Q: What surface of the target does the binder cover?

A: A mostly helical face of the small ribosomal subunit protein bS20 from an Acidobacteriota bacterium, where many arginines surround a patch of nonpolar side chains. The structures here are generated by a model, and every effect on binding is predicted from those interfaces rather than measured.

Q: The target sequence is: MPNVKSAEKRMRQNVRRRSNNRRRRSEMRTEIKRFRQLLSDKKVDDARDVLKGVYSVIDRTAQHGVIHSNTAARYKSRLAKHLNESAS

The starting design, a 91-residue minibinder, is: DDDDDDEELMQKAYDVAMNAVKEEKKKNDEKVKKLVQEAFDADDDEAVKILKKLVGKNKKAKKLLKKMSEDQLEQLAFAIAIIAVLDLFPQ

Backbone model:
């Protein structure tokens, strides 16, 4: 009896966690895509302005365990590199 | 514990999959570039399908992907797509 109830609770928690993770990944993809589009359009100042928001989304995504912490640091480093290369 | 083992599996999977993508890039740079951009833009289900294409014939990567849950595969595909876009195709 208790094991069946616990399994049902874990299933509901897993469904919500997976849904939240997918939402967080979608948000991160959207922000990174926005940043890259701005750089493609030569709007470097606009890209610089949105980068802080992109970092915030990446950090939150890593805090929730959706991505590995090493991966999050690598993303932020590469995004900064892209901005710097475009501003030169 | 069991959570620590999952983290080790995910880190190993990241390393193995990225190496497989790099090997495929050497074989066909333009194909990998298109697949990586597609995976970056895709939802999680499509990104997993593209990850499997990206690892190509790498036996170690294919073996690891078969052991992973769908949630783990979605997480891995997401990380690989972003890293590859940023590290392997920086411009």
């Amino acid at each position: 009896m208790p094991n069946v109830k616990s399994a049902e609770k874990r299933m509901r928690q897993n469904v919500r966690r997976r849904s939240n993770n997918r939402r967080r990944r979608s948000e991160m993809r959207t922000e990174i895509k926005r940043f890259r589009q701005l750089l493609s359009d030569k709007k470097v100042d606009d890209a610089r302005d949105v980068l802080k928001g992109v970092y915030s989304v990446i950090d939150r995504t890593a805090q929730h365990g959706v991505i590995h912490s090493n991966t999050a640091a690598r993303y932020k480093s590469r995004l900064a590199k892209h901005l710097n290369e475009s501003a030169s | 514990d069991d959570d620590d083992d999952d983290e080790e599996l995910m880190q190993k999977a990241y390393d193995v999959a990225m190496n497989a993508v790099k090997e495929e890039k050497k074989k066909n740079d333009e194909k990998v570039k298109k697949l990586v951009q597609e995976a970056f833009d895709a939802d999680d289900d499509e990104a997993v399908k593209i990850l499997k294409k990206l690892v190509g014939k790498n036996k170690k990567a294919k073996k690891l992907l078969k052991k992973m849950s769908e949630d783990q595969l979605e997480q891995l595909a997401f990380a690989i797509a972003i890293i590859a876009v940023l590290d392997l195709f920086p411009q």

How do they meet?

A: Binder helix 5 lies along this face, helped by helix 2 and the loop after it. Each candidate is compared with the baseline, meaning the best design so far.

Q: Binder Phe40, in helix 2, rests against target Ile32 and Lys33. Binder Phe78, in helix 5, sits among target Arg25, Met28, Arg29 and Ile67. What do F40I and F78Y do together?

A: They are predicted to diminish binding, so the baseline stays. The candidate has no reliable modelled placement. Losing one ring or burying a hydroxyl on the other could be costly, but the effects cannot be separated.

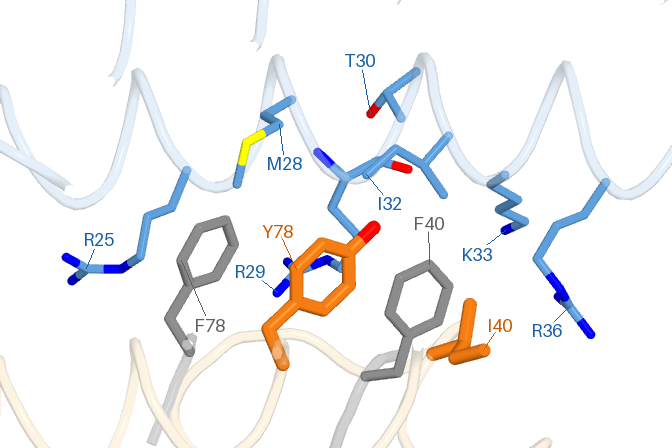
F40I and F78Y near target Met28, Arg29, Ile32 and Lys33, with old side chains gray, new ones orange and target residues blue. In every panel, a dashed line is a polar contact in that particular model; only those that persist from model to model count as bonds in the text.

Q: Binder Pro90, in the terminal loop, grazes target His82. What about P90T?

A: Predicted binding is essentially unchanged, and the edit is left behind. Threonine sits more fully against His82, but binder Asp41 loses its salt bridge to target Lys33 and binder Ile83 leaves target Thr71, perhaps cancelling the gain.

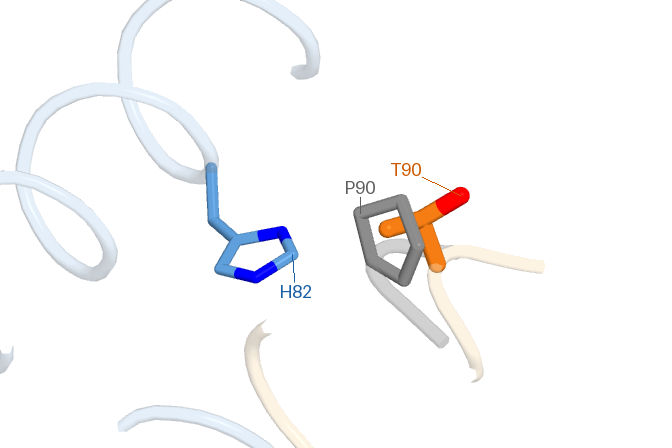
P90T beside target His82.

Q: In helix 5, binder Gln75 touches target Val66, and binder Ile82 touches target Ile32 and Tyr75. How do Q75N and I82T fare?

A: The pair is predicted to boost binding, and this candidate becomes the baseline. Asn75 keeps Val66 and adds a hydrogen bond to target Arg25, while Thr82 retains only Tyr75. Binder Asp71 and Leu86 gain hydrogen bonds to target Asn21 and His82 respectively, though binder Ile83 leaves target Thr71. Smaller side chains may let the helix settle differently, but neither edit earns the credit alone.

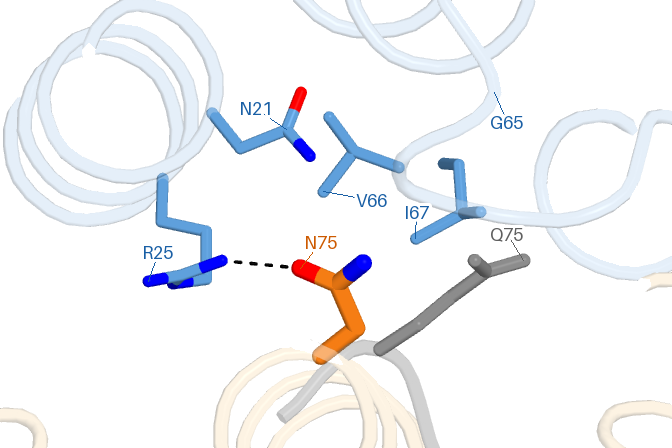
Q75N near target Asn21, Arg25 and Val66.

Q: Binder Asp41, in helix 2, forms a salt bridge with target Lys33, and binder Val85, in helix 5, now brushes target Arg36. What comes of D41K with V85W?

A: This candidate is predicted to diminish binding and is dropped. Trp85 lies against Arg36, but Lys41 scarcely reaches Lys33, and binder Tyr14 and Phe40 lose hydrogen bonds. Putting a positive charge beside a basic surface plausibly costs more than the larger ring offers.

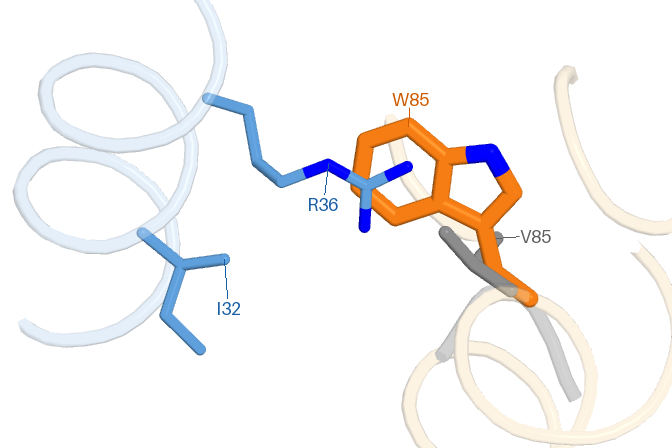
V85W near target Ile32 and Arg36.

Q: Binder loop residue Asp44 pairs with target Arg22, Arg25 and Arg29. Binder Leu86, in helix 5, contacts target Tyr75, Arg78, Leu79 and His82. What about D44A with L86R?

A: Binding is predicted to diminish sharply, so neither is kept. No dependable pose emerges to show new contacts. One edit removes an acid from an arginine cluster and the other brings positive charge toward target Arg78, so either could be responsible.

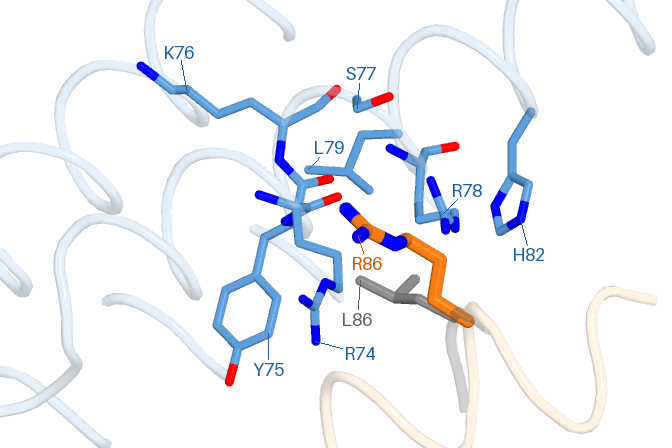
L86R, laid onto the earlier design's pose, near target Tyr75, Arg78, Leu79 and His82.

Q: Binder Asn75 contacts target Arg25 and Val66, next to binder Phe78 in its niche by target Met28 and Ile67. What happens with N75Q and F78N?

A: Together they are predicted to diminish binding, and the baseline holds. Gln75 trades the Arg25 hydrogen bond for one to the Val66 backbone, while Asn78 touches only Arg25. The lost ring packing is a likely cause, although this pair does not isolate it.

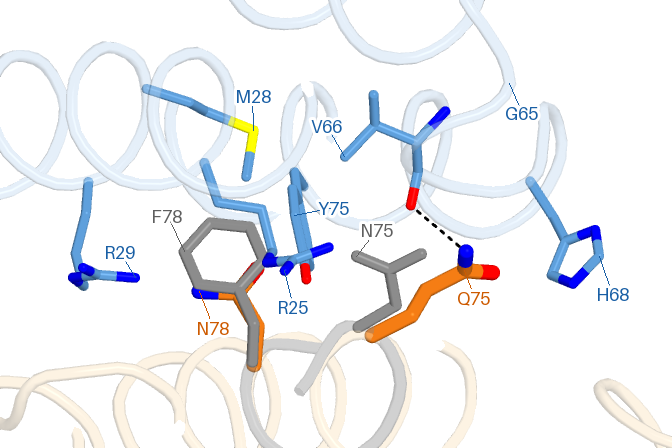
N75Q and F78N near target Arg25, Met28, Arg29 and Val66.

Q: Binder Asp2 and Asp3, in the opening loop, have no lasting target contact. What do D2P and D3S do?

A: They leave predicted binding about level and are not adopted. The new residues do not engage the target either, which may explain the result, although binder Tyr14 loses its hydrogen bond to target Arg74.

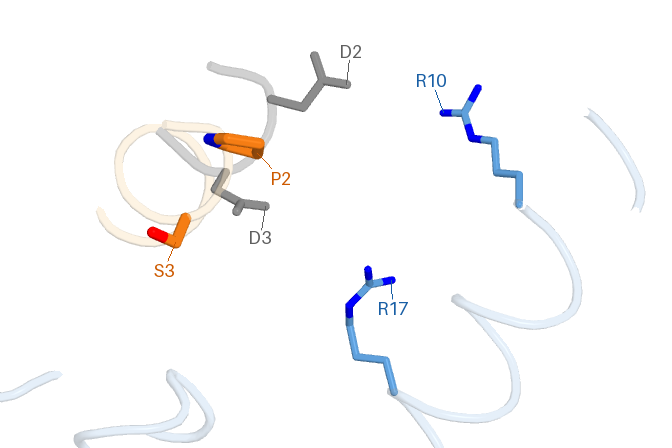
D2P and D3S with target Arg10 and Arg17.

Q: Binder Asn75 hydrogen-bonds to target Arg25, and binder Thr82 leans on target Tyr75. How does N75Q with T82S turn out?

A: The combination is predicted to diminish binding and is set aside. Gln75 only skims target Asn21 and Arg25, as Ser82 does target Thr71 and Tyr75. The binder shifts, gaining contacts through helix 2 while helix 1 loses bonds to target His68 and Arg74. Side-chain size at these positions may govern how the binder seats.

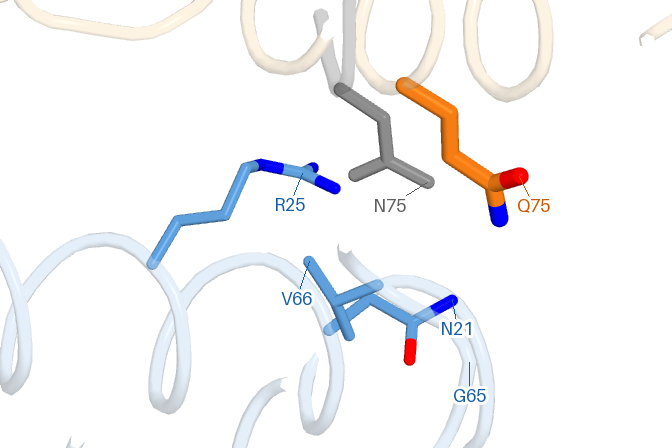
N75Q near target Asn21, Arg25 and Val66.

Q: Binder Ile83, in helix 5, lies against target Arg74 and Tyr75. What about I83M?

A: This edit is predicted to boost binding, and it joins the baseline. Methionine touches the same residues, and some polar contacts elsewhere disappear, so the contacts do not explain the gain. Its flexible, unbranched chain may simply fit better.

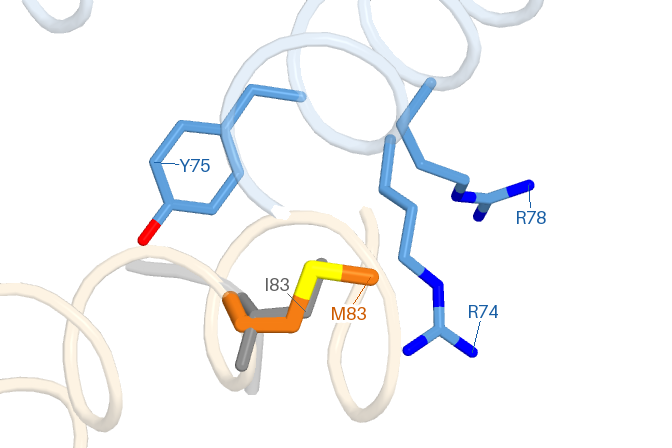
I83M beside target Arg74, Tyr75 and Arg78.

Q: Binder Gln37, in helix 2, just reaches target Arg36. What does Q37E change?

A: Little changes in predicted binding, so glutamine stays. Glutamate forms no persistent contact, suggesting that an added acid needs to be well placed to help.

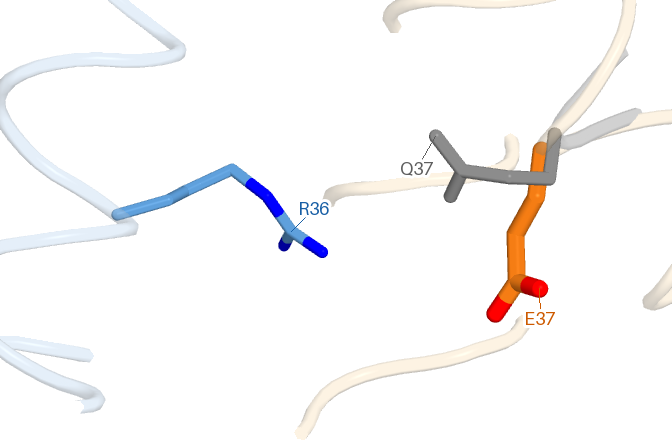
Q37E near target Arg36.

Q: Binder Glu74, in helix 5, forms salt bridges with target Arg18 and Arg25, and binder Asn75 meets target Arg25 and Val66. What about E74R with N75S?

A: Binding is predicted to diminish, and both are discarded. Ser75 hydrogen-bonds to Arg25 and the Val66 backbone, but the binder's new Arg74 loses the salt bridges and sits close to target Arg18. Charge repulsion is the likelier explanation, though the serine may contribute.

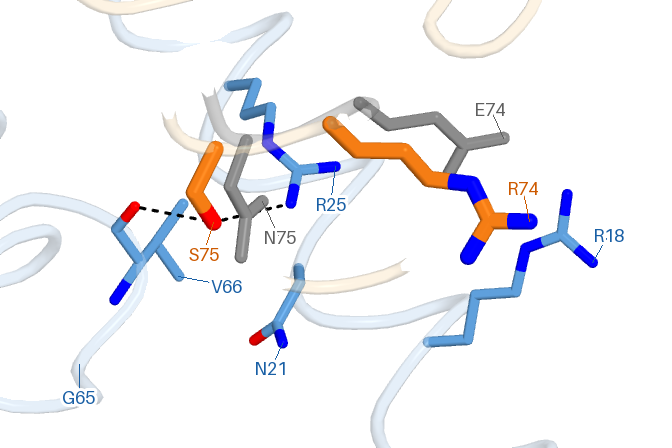
E74R and N75S near target Arg18, Arg25 and Val66.

Q: Binder Phe40 covers target Arg29, Ile32 and Lys33, with a backbone hydrogen bond to Arg29. The binder's terminal Gln91 grazes target Arg36. How do F40D and Q91N fare?

A: They are predicted to diminish binding greatly, leaving the baseline in place. Asp40 keeps just a faint touch on Arg29 and Asn91 has no stable partner, though binder Gln11 gains contact with target His68. Losing the ring probably matters most, since Gln91 had little contact to lose.

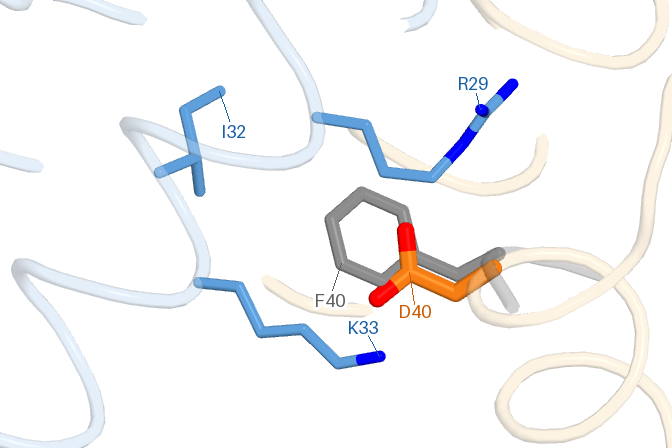
F40D near target Arg29, Ile32 and Lys33.

Q: Binder Phe78 nestles among target Arg25, Met28, Arg29 and Ile67. What does F78W do alone?

A: Tryptophan is predicted to diminish binding severely and is not kept. It reaches target Tyr75 but gives up Arg29. The contacts alone do not explain so large a drop; the bulkier ring may fit the niche poorly.

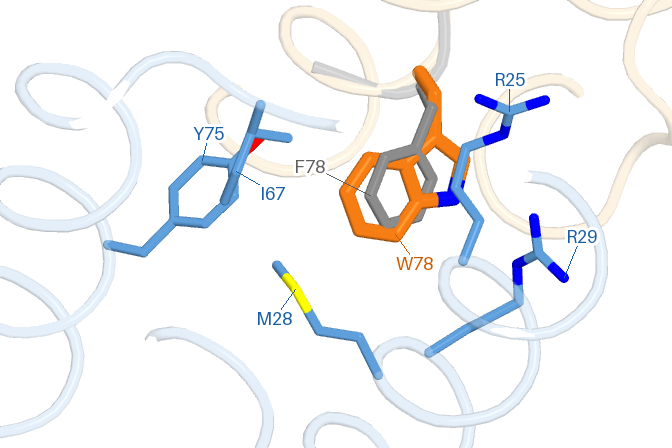
F78W among target Arg25, Met28, Arg29, Ile67 and Tyr75.

Q: And F78Q, replacing that same ring?

A: Here too binding is predicted to diminish steeply, so phenylalanine stays. Gln78 touches target Arg25 and Met28 and hydrogen-bonds to the Arg25 backbone, but loses target Arg29 and Ile67. New salt bridges elsewhere to target Arg22 apparently cannot replace the nonpolar packing.

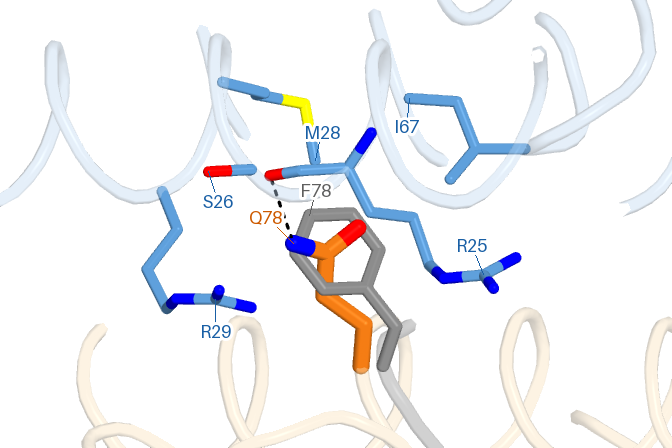
F78Q among target Arg25, Met28, Arg29 and Ile67.

Q: What about F78N by itself, in the same niche?

A: It is predicted to diminish binding by a wide margin and is dropped. Asn78 touches target Arg25 and hydrogen-bonds to target Arg29, leaving target Met28 and Ile67 behind. Taken together, the variants suggest that this site needs both the shape and the nonpolar character of phenylalanine.

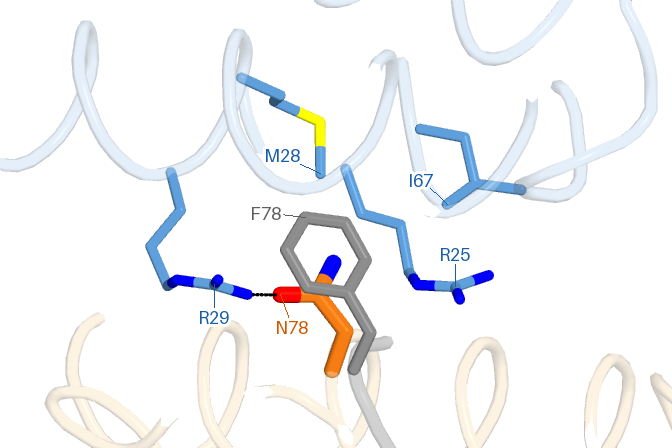
F78N among target Arg25, Met28, Arg29 and Ile67.

Q: Binder Tyr14, in helix 1, rests on target Thr71, while binder loop residue Asn28 has no regular target partner. What do Y14F and N28D do?

A: They are predicted to boost binding, and both are carried forward. Phe14 still rests on Thr71, and Asp28 remains unengaged. Binder Gln11 gains packing and a hydrogen bond with target His68, and binder Ala42 gains a backbone hydrogen bond to target Arg29. Removing the hydroxyl may help helix 1 settle, or extra negative charge may suit this basic target; the pair leaves that open.

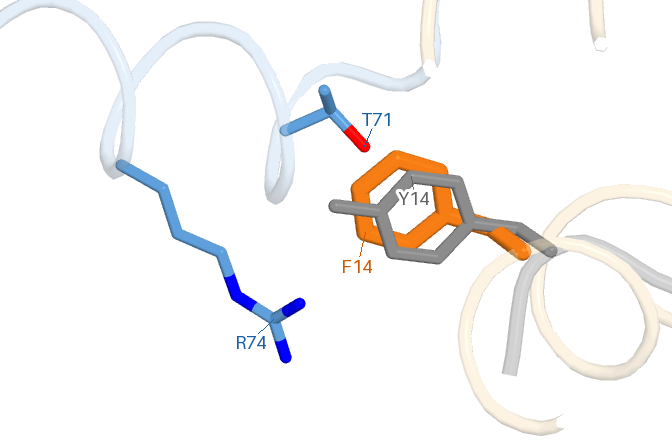
Y14F near target Thr71 and Arg74.

Q: Which design is best overall?

A: The one carrying Y14F, N28D, Q75N, I82T and I83M. Together these edits are predicted to boost binding greatly over the start, and the interface is modelled with confidence.

Its sequence is: DDDDDDEELMQKAFDVAMNAVKEEKKKDDEKVKKLVQEAFDADDDEAVKILKKLVGKNKKAKKLLKKMSEDQLENLAFAIATMAVLDLFPQ

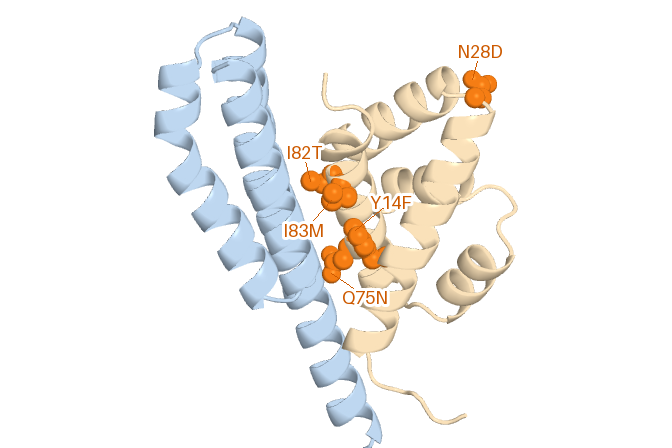
The final complex, with the target pale blue, the binder pale orange and side chains that differ from the start as orange spheres.

Q: So what does this target want from a binder?

A: The predictions favor a closely fitted nonpolar core bordered by acids. The clearest preference is phenylalanine at binder position 78, against target Met28 and Ile67. Binder Phe40 and Leu86 also appear to carry the core, though they change only alongside other edits. Methionine is favored over isoleucine at binder position 83, while compact, polar Asn75 and Thr82 are favored as a pair, as is Phe14 with Asp28.

Around that core, binder Asp15, Asp41, Asp43, Asp44, Asp71, Glu74 and Asp87 pair with the target's arginines and Lys33. The predictions argue against larger or polar side chains at binder position 78. Less directly, they argue against losing the ring at position 40, removing acids that form salt bridges, or pointing positive charges at this basic face.